Scientist: The target is a bacterial lysozyme inhibitor LprI-like N-terminal domain-containing protein, possibly just one domain of it: MTAKYALAGLLLMLGQSANAQSDDEMAACVDRTNGVSEEMLDCGKVEIDKWDARLNAAYQTLLHRESGARRARLQAEQKAWLRHHLKETHRLTVDPDTGSGAFMVSQGFELDDITKRTLALERRVRDGHG

The starting design is a 71-residue minibinder: MEEYFTEEEMREFVKEFAEKHKGESREEALEKLREELYELIVNLEKPPPQKTAKELQRSFMKIYKEITGEQ

The predicted pose of the binder on its target:
């Protein structure tokens, strides 16, 4: 039982380490604010920009590797992701049911969505076949 | 960014948009412009990073406000 789960555990730890590291930096930034919403949103922007850079590096790596139908599918996936990402981010800022916390809720989605997409693409880069 | 659209291209797009939507409220027109911009941006040959996509949207929206006489 032990040997086969050791490999799976290693892969999980690598993913957890990346997310845990990002969460720790975000928490430290937020802790340095005094609960001022605008300063907390600045922390989120910095983190989102870091993930955006990683996402685009992973996407370009996959794009240059792929050709034909696989390249076309990757492009369509990225278009669909970006469309939904932008629309949902905006929708959450103007959602009448959310009230005064709308920008924080929207940024929470924005960070979560870009992080998940980035990790998915980075896994495909490491797998070599998408 | 100028890599995707020149200022002239953005202004021409917005002028055409504003003419088509004459008589609509500003809020209605801006939301429709935002929807058109989603499609314009994601259908670029090289989809931009999300930061750049948001900057492009802001640029087009600013031009709309300038052309329709509001700051």
């Amino acid at each position: 039982m032990t040997a086969k789960y050791a490999l799976a555990g290693l892969l999980l730890m690598l993913g957890q380490s990346a997310n845990a590291q990002s969460d720790d930096e975000m928490a430290a930034c937020v802790d340095r604010t005094n609960g001022v919403s605008e300063e907390m949103l600045d922390c989120g922007k910095v983190e989102i920009d870091k993930w955006d850079a990683r996402l685009n590096a992973a996407y370009q790596t996959l794009l240059h590797r792929e050709s034909g139908a696989r390249r076309a599918r990757l492009q369509a996936e990225q278009k669909a992701w970006l469309r939904h990402h932008l629309k949902e981010t905006h929708r959450l800022t103007v959602d009448p049911d959310t009230g005064s916390g709308a920008f924080m809720v929207s940024q929470g989605f924005e960070l979560d969505d870009i992080t998940k997409r980035t990790l998915a693409l980075e896994r495909r880069v490491r797998d070599g076949h998408g | 960014m100028e890599e995707y659209f020149t200022e002239e291209e953005m202004r021409e797009f917005v002028k055409e948009f504003a003419e088509k939507h004459k008589g609509e409220s500003r809020e209605e027109a801006l939301e429709k412009l935002r929807e058109e911009l989603y499609e314009l941006i994601v259908n670029l040959e090289k989809p931009p990073p999300q930061k750049t996509a948001k900057e492009l949207q802001r640029s087009f929206m600013k031009i709309y406000k300038e052309i329709t006489g509001e700051q």

Where do they meet?

Colleague: On a helical face of the target. The binder's second helix lies along target L82, R83, L86, K87 and H90. A loop then passes target N56, and the third helix begins against target D49, D52, H85 and E110. All structures and binding outcomes here are computational estimates, and none has been measured.

Scientist: Call the best binder so far the template, and build each mutant on it. What happens with R to Q at position 34 and V to I at position 42, both in the second helix?

Colleague: Predicted binding is greatly reduced. Q34 still rests against target H90 but lacks arginine's hydrogen bond to it. I42 touches target R83 but loses valine's contact with target L82. Either loss could matter, and this pair cannot separate them.

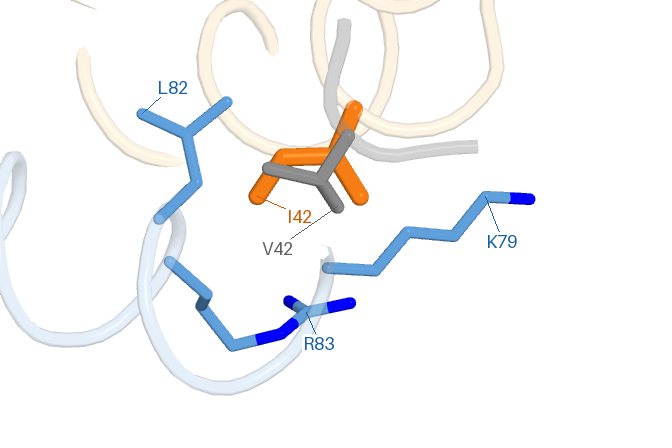
V to I at position 42 near target K79, L82 and R83, with the old side chain gray, the new one orange and target residues blue. The close-ups each come from a single predicted structure, whose polar contacts are dashed; a bond that most other predictions lack is treated as absent in the text.

Scientist: And Q to A at position 50, where the third helix begins?

Colleague: That is predicted to be beneficial, and the mutant becomes the template. Alanine gives up glutamine's packing against target D52, H85 and I114 but keeps the backbone hydrogen bond to D52. Binder E31, P47 and A53 gain contacts with target H90, K79 and L82, respectively, so the benefit may come from how the surrounding interface settles.

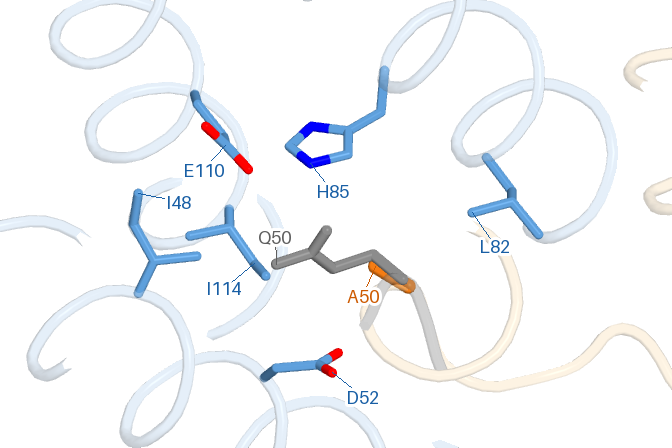
Q to A at position 50, with target D52, H85 and I114.

Scientist: What about E to T at position 39, in the second helix?

Colleague: Predicted binding is essentially unchanged, so the template stays. A hydrogen bond to target R83 replaces the salt bridge, suggesting that an uncharged polar partner can serve here.

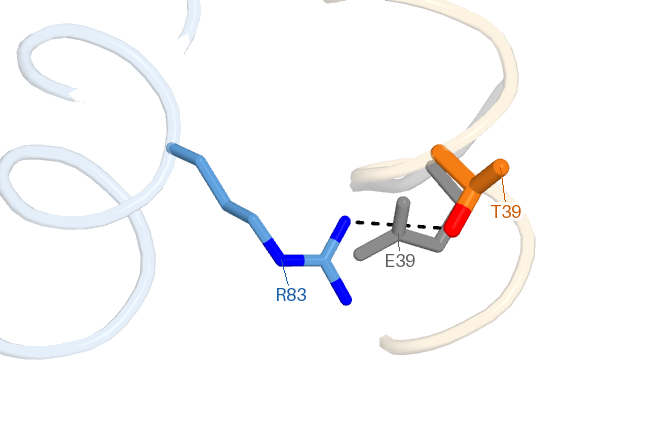
E to T at position 39, beside target R83.

Scientist: Take A to M at position 50 with K to Y at position 51.

Colleague: A large predicted loss. Methionine reaches target D52, W81, L82, H85 and I114, while tyrosine loses lysine's salt bridge and packing with target D49. Both backbone hydrogen bonds survive, but binder E31 loses target H90, and binder P48 loses target L82. The bulkier pair may gain local packing at the expense of the overall fit.

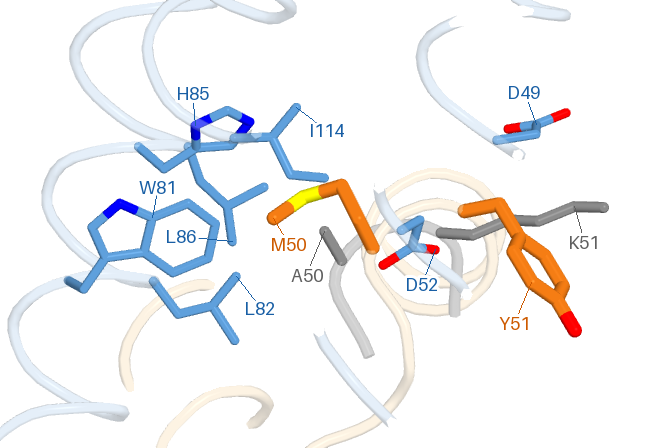
A to M at position 50 and K to Y at position 51, with target D49, D52, W81 and H85.

Scientist: How about R to A at position 34 with E to Q at position 35?

Colleague: Together they are predicted to weaken binding. A34 touches target H90 without a hydrogen bond, and uncharged Q35 cannot keep the salt bridge to target K87. New packing elsewhere, including binder Y38 against target H90, apparently does not compensate.

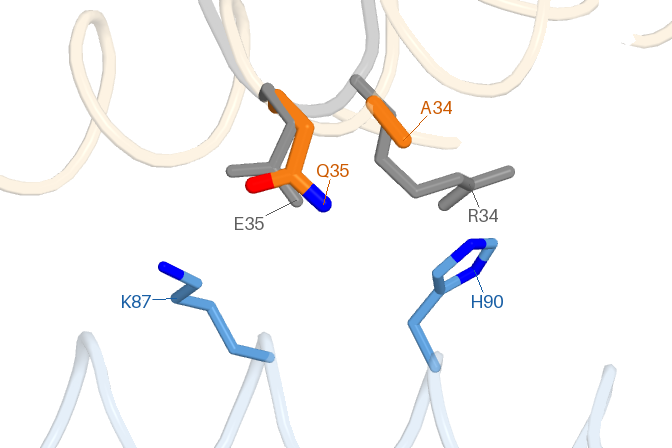
R to A at position 34 and E to Q at position 35, facing target K87 and H90.

Scientist: And E to D at position 39 with K to D at position 54, in the third helix?

Colleague: Predicted binding is reduced. D39 preserves the salt bridge to target R83. D54 loses lysine's salt bridge to target E110, its hydrogen bond to target H85 and most of its contact with target L86. That points toward position 54, where a short acid replaces a long base, though this mutation never appears alone.

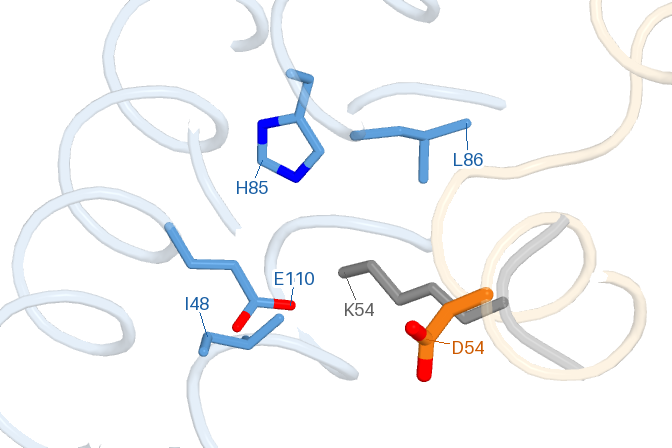
K to D at position 54, with target H85, L86 and E110.

Scientist: What does N to S at position 43 do, late in the second helix?

Colleague: It is predicted to be neutral. Both side chains only graze target K79. Binder L44 and P47 gain contacts while binder V42 and K54 lose some, perhaps an even trade.

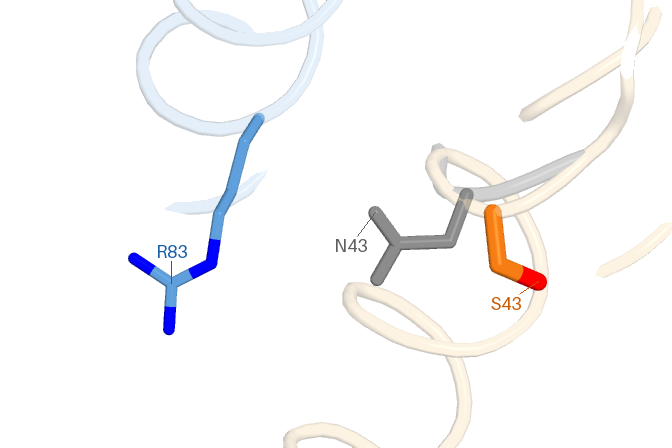
N to S at position 43, near target R83.

Scientist: And R to V at position 34?

Colleague: That is predicted to be deleterious. Valine still touches target H90, but the hydrogen bond is gone. As a single mutation, it suggests that a small, branched side chain is a poorer partner for the histidine ring than arginine.

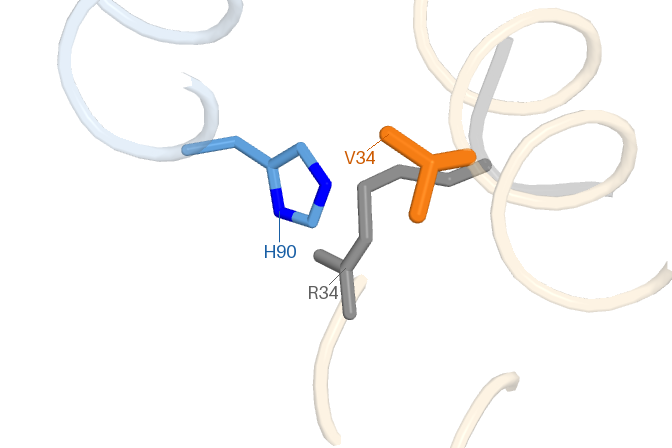
R to V at position 34, beside target H90.

Scientist: Further along the third helix, what about Q to A at position 57?

Colleague: There is no appreciable predicted change. Glutamine only brushes target L86, and alanine makes no consistent contact, so this position seems peripheral.

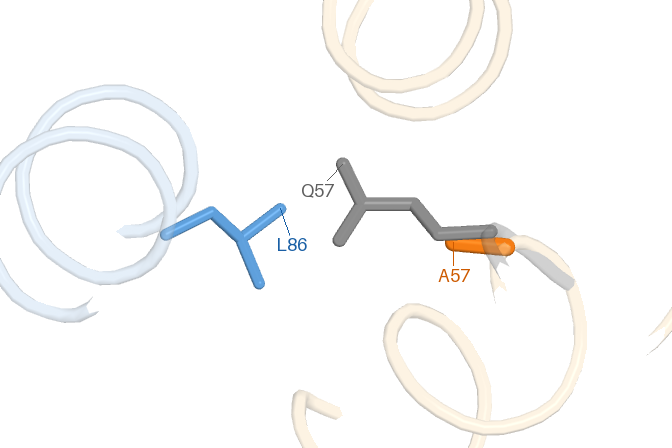
Q to A at position 57, near target L86.

Scientist: In the loop, take P to M at position 48 and P to N at position 49.

Colleague: The pair is predicted to be neutral. M48 largely loses proline's contact with target L82, while N49 keeps target N56 and adds target D52. Proline restricts the backbone, but neither of these appears essential.

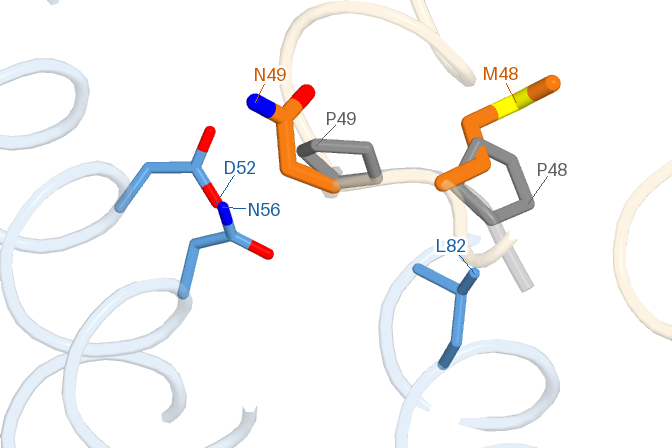
P to M at position 48 and P to N at position 49, with target D52, N56 and L82.

Scientist: What if P to N at position 49 comes with R to K at position 34?

Colleague: Then there is a predicted loss. N49 again touches target D52 and N56, and lysine keeps both packing and a hydrogen bond with target H90, so the contacts do not explain it. Since N49 is tolerated in the previous mutant, lysine is the likelier cause.

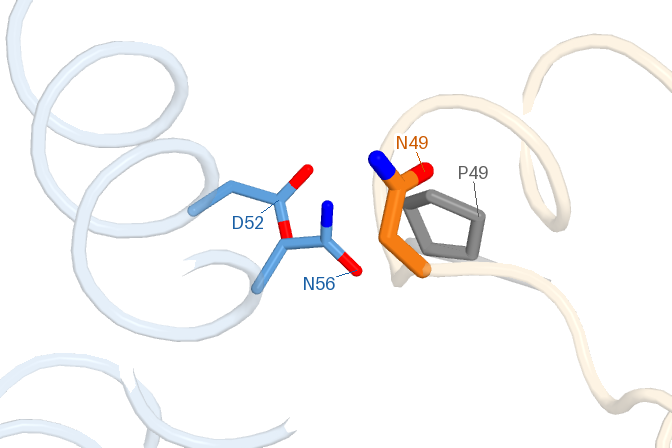
P to N at position 49, beside target D52 and N56.

Scientist: How about R to Y at position 34 with Y to F at position 38, one helical turn along?

Colleague: Predicted binding stays about the same. Y34 lies against target H90 without a hydrogen bond. F38 keeps target L86 and K87 and also reaches H90. In this combination, neither arginine's hydrogen bond nor the hydroxyl at position 38 seems necessary.

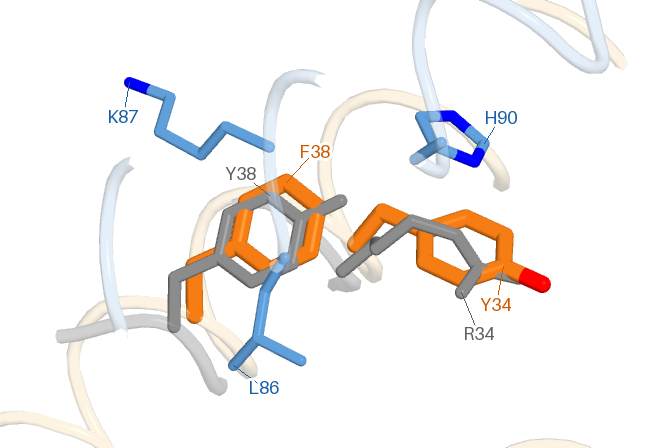
R to Y at position 34 and Y to F at position 38, with target L86, K87 and H90.

Scientist: And R to Y at position 34 with P to I at position 47, in the loop?

Colleague: Predicted binding is improved, and both join A50 in the template. Y34 rests on target H90, while I47 extends proline's contact with target K79 to Q75 and Q78, plausibly covering the nonpolar stems of these polar side chains. Binder V42 gains packing with target K79, and binder N43 hydrogen-bonds to it. The loop's wider reach is a tempting explanation, but the gain belongs to the pair.

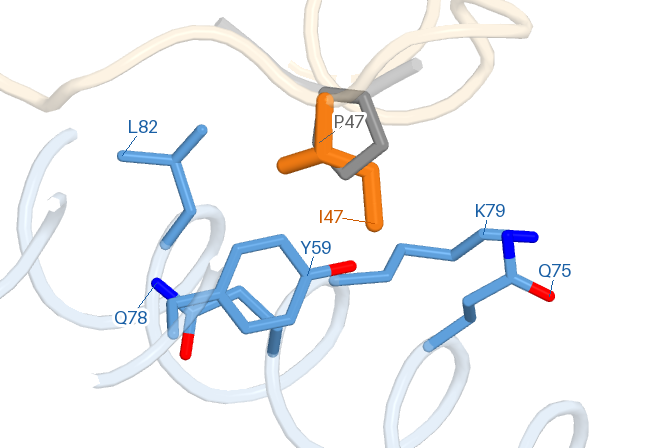
P to I at position 47, with target Q75, Q78 and K79.

Scientist: On that template, what does Y to R at position 38 do?

Colleague: It is predicted to be neutral. Arginine keeps the contacts with target L86 and K87 and adds R83, although binder E35 loses its salt bridge to target K87. The long side chain may stand in for the ring's packing surface.

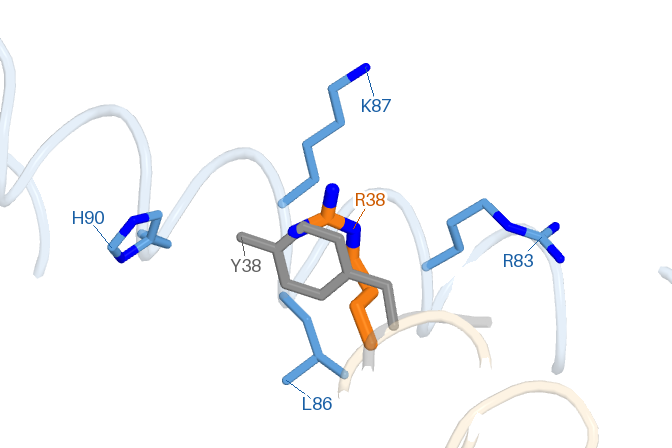
Y to R at position 38, with target R83, L86 and K87.

Scientist: Consider E to R at position 39 with P to D at position 49.

Colleague: Predicted binding is roughly unchanged. R39 loses the salt bridge to target R83, and D49 on the binder sits near the like charge of target D52. Binder K51 also loses its salt bridge. Binder E35 now pairs with target R83, which may offset some of the cost.

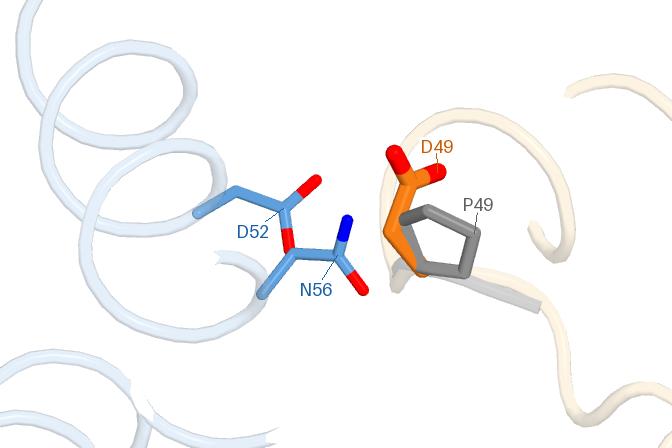
P to D at position 49, beside target D52 and N56.

Scientist: And Y to R at position 38 with K to E at position 51?

Colleague: Neither a predicted gain nor a loss. R38 behaves as it does alone. E51 trades the salt bridge with target D49 for one with target K45, while lying near the acidic target residues D49 and E110. Its backbone hydrogen bond to target D52 remains. Having partners of both charges nearby may make the reversal tolerable.

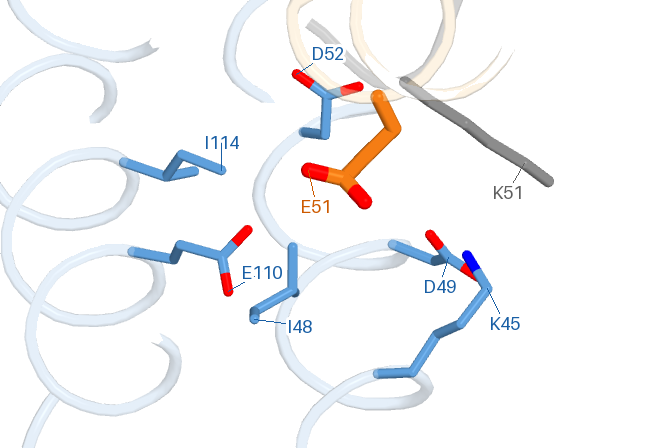
K to E at position 51, with target K45, D49, D52 and E110.

Scientist: What about E to D at position 39 with A to E at position 50?

Colleague: This mutant is predicted to be neutral. D39 still pairs with target R83. E50 approaches target D49, D52 and E110, all acidic, and binder K51 loses its salt bridge. However, E50 hydrogen-bonds to target H85 and contacts target I114, possibly compensating. Size alone therefore does not explain position 50.

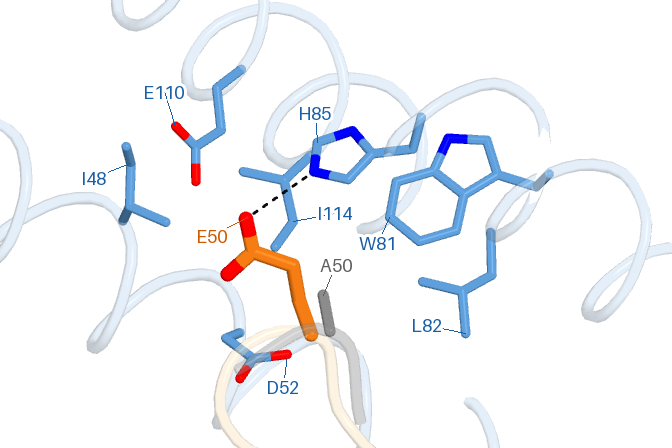
A to E at position 50, with target D52, H85, E110 and I114.

Scientist: Take I to K at position 41, in the second helix, with I to T at position 47.

Colleague: That is predicted to weaken binding sharply. I41 has no consistent target contact, whereas K41 brings a charged side chain against hydrophobic target L86. T47 hydrogen-bonds to target K79 but loses target Q75, and binder V42 and N43 both let go of target K79. Poorer loop packing or a disturbance of the binder's own core could be responsible.

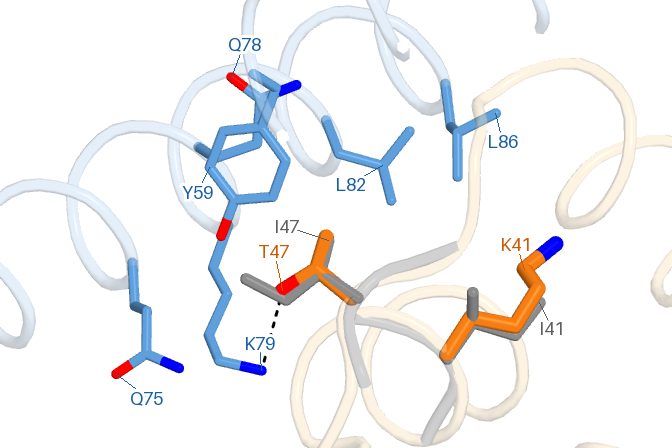
I to K at position 41 and I to T at position 47, with target Q75, Q78, K79 and L86.

Scientist: And A to V at position 53, in the third helix?

Colleague: It is predicted to be strongly deleterious. Alanine touches target L82 and L86, while valine keeps only L86. Binder N43, P48 and A50 also lose contacts with target K79, L82 and W81, respectively. There is probably too little room for a branched side chain, so its neighbors are displaced.

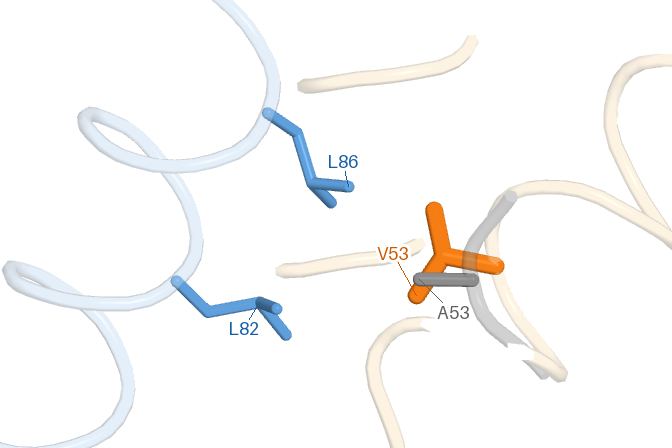
A to V at position 53, beside target L82 and L86.

Scientist: Which design comes out best overall?

Colleague: The template carrying R to Y at position 34, P to I at position 47 and Q to A at position 50: MEEYFTEEEMREFVKEFAEKHKGESREEALEKLYEELYELIVNLEKIPPAKTAKELQRSFMKIYKEITGEQ

Its predicted binding is much improved over the start, and its interface is modelled with confidence.

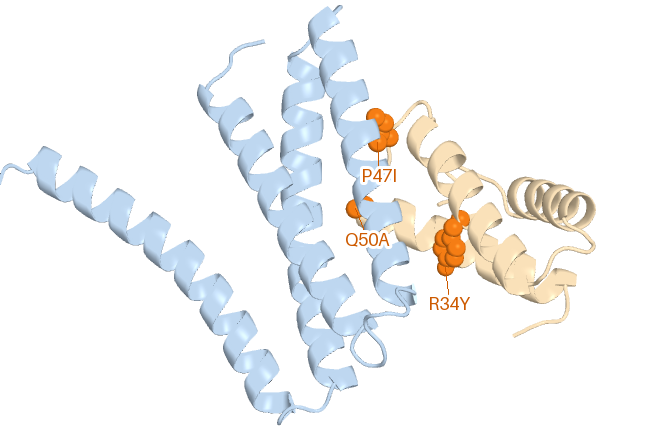
The final complex, with the target pale blue, the binder pale orange and side chains that differ from the start as orange spheres.

Scientist: So what does this target want from a binder?

Colleague: The predictions favor a close fit around target L82 and L86, supplied by binder Y38, V42 and a small A53. Alanine is preferred to glutamine at position 50, where the backbone bonds to target D52. At position 34, arginine or tyrosine is favored, perhaps because each offers target H90 a large, flat surface. Alongside Y34, the predictions favor hydrophobic I47 against target Q75, Q78 and K79. They also support keeping a long, positive K54 facing target H85 and E110. Position 38 accepts other large side chains, and positions 39, 43, 48, 49 and 57 appear more permissive.

They argue against valine at position 53 or 34. With less certainty, because the mutations come in pairs, they disfavor alanine, glutamine or lysine at 34, aspartate at 54, M50 together with Y51, and K41 together with T47. A side chain that adds contacts is no assurance of a predicted gain, particularly when its neighbors lose theirs.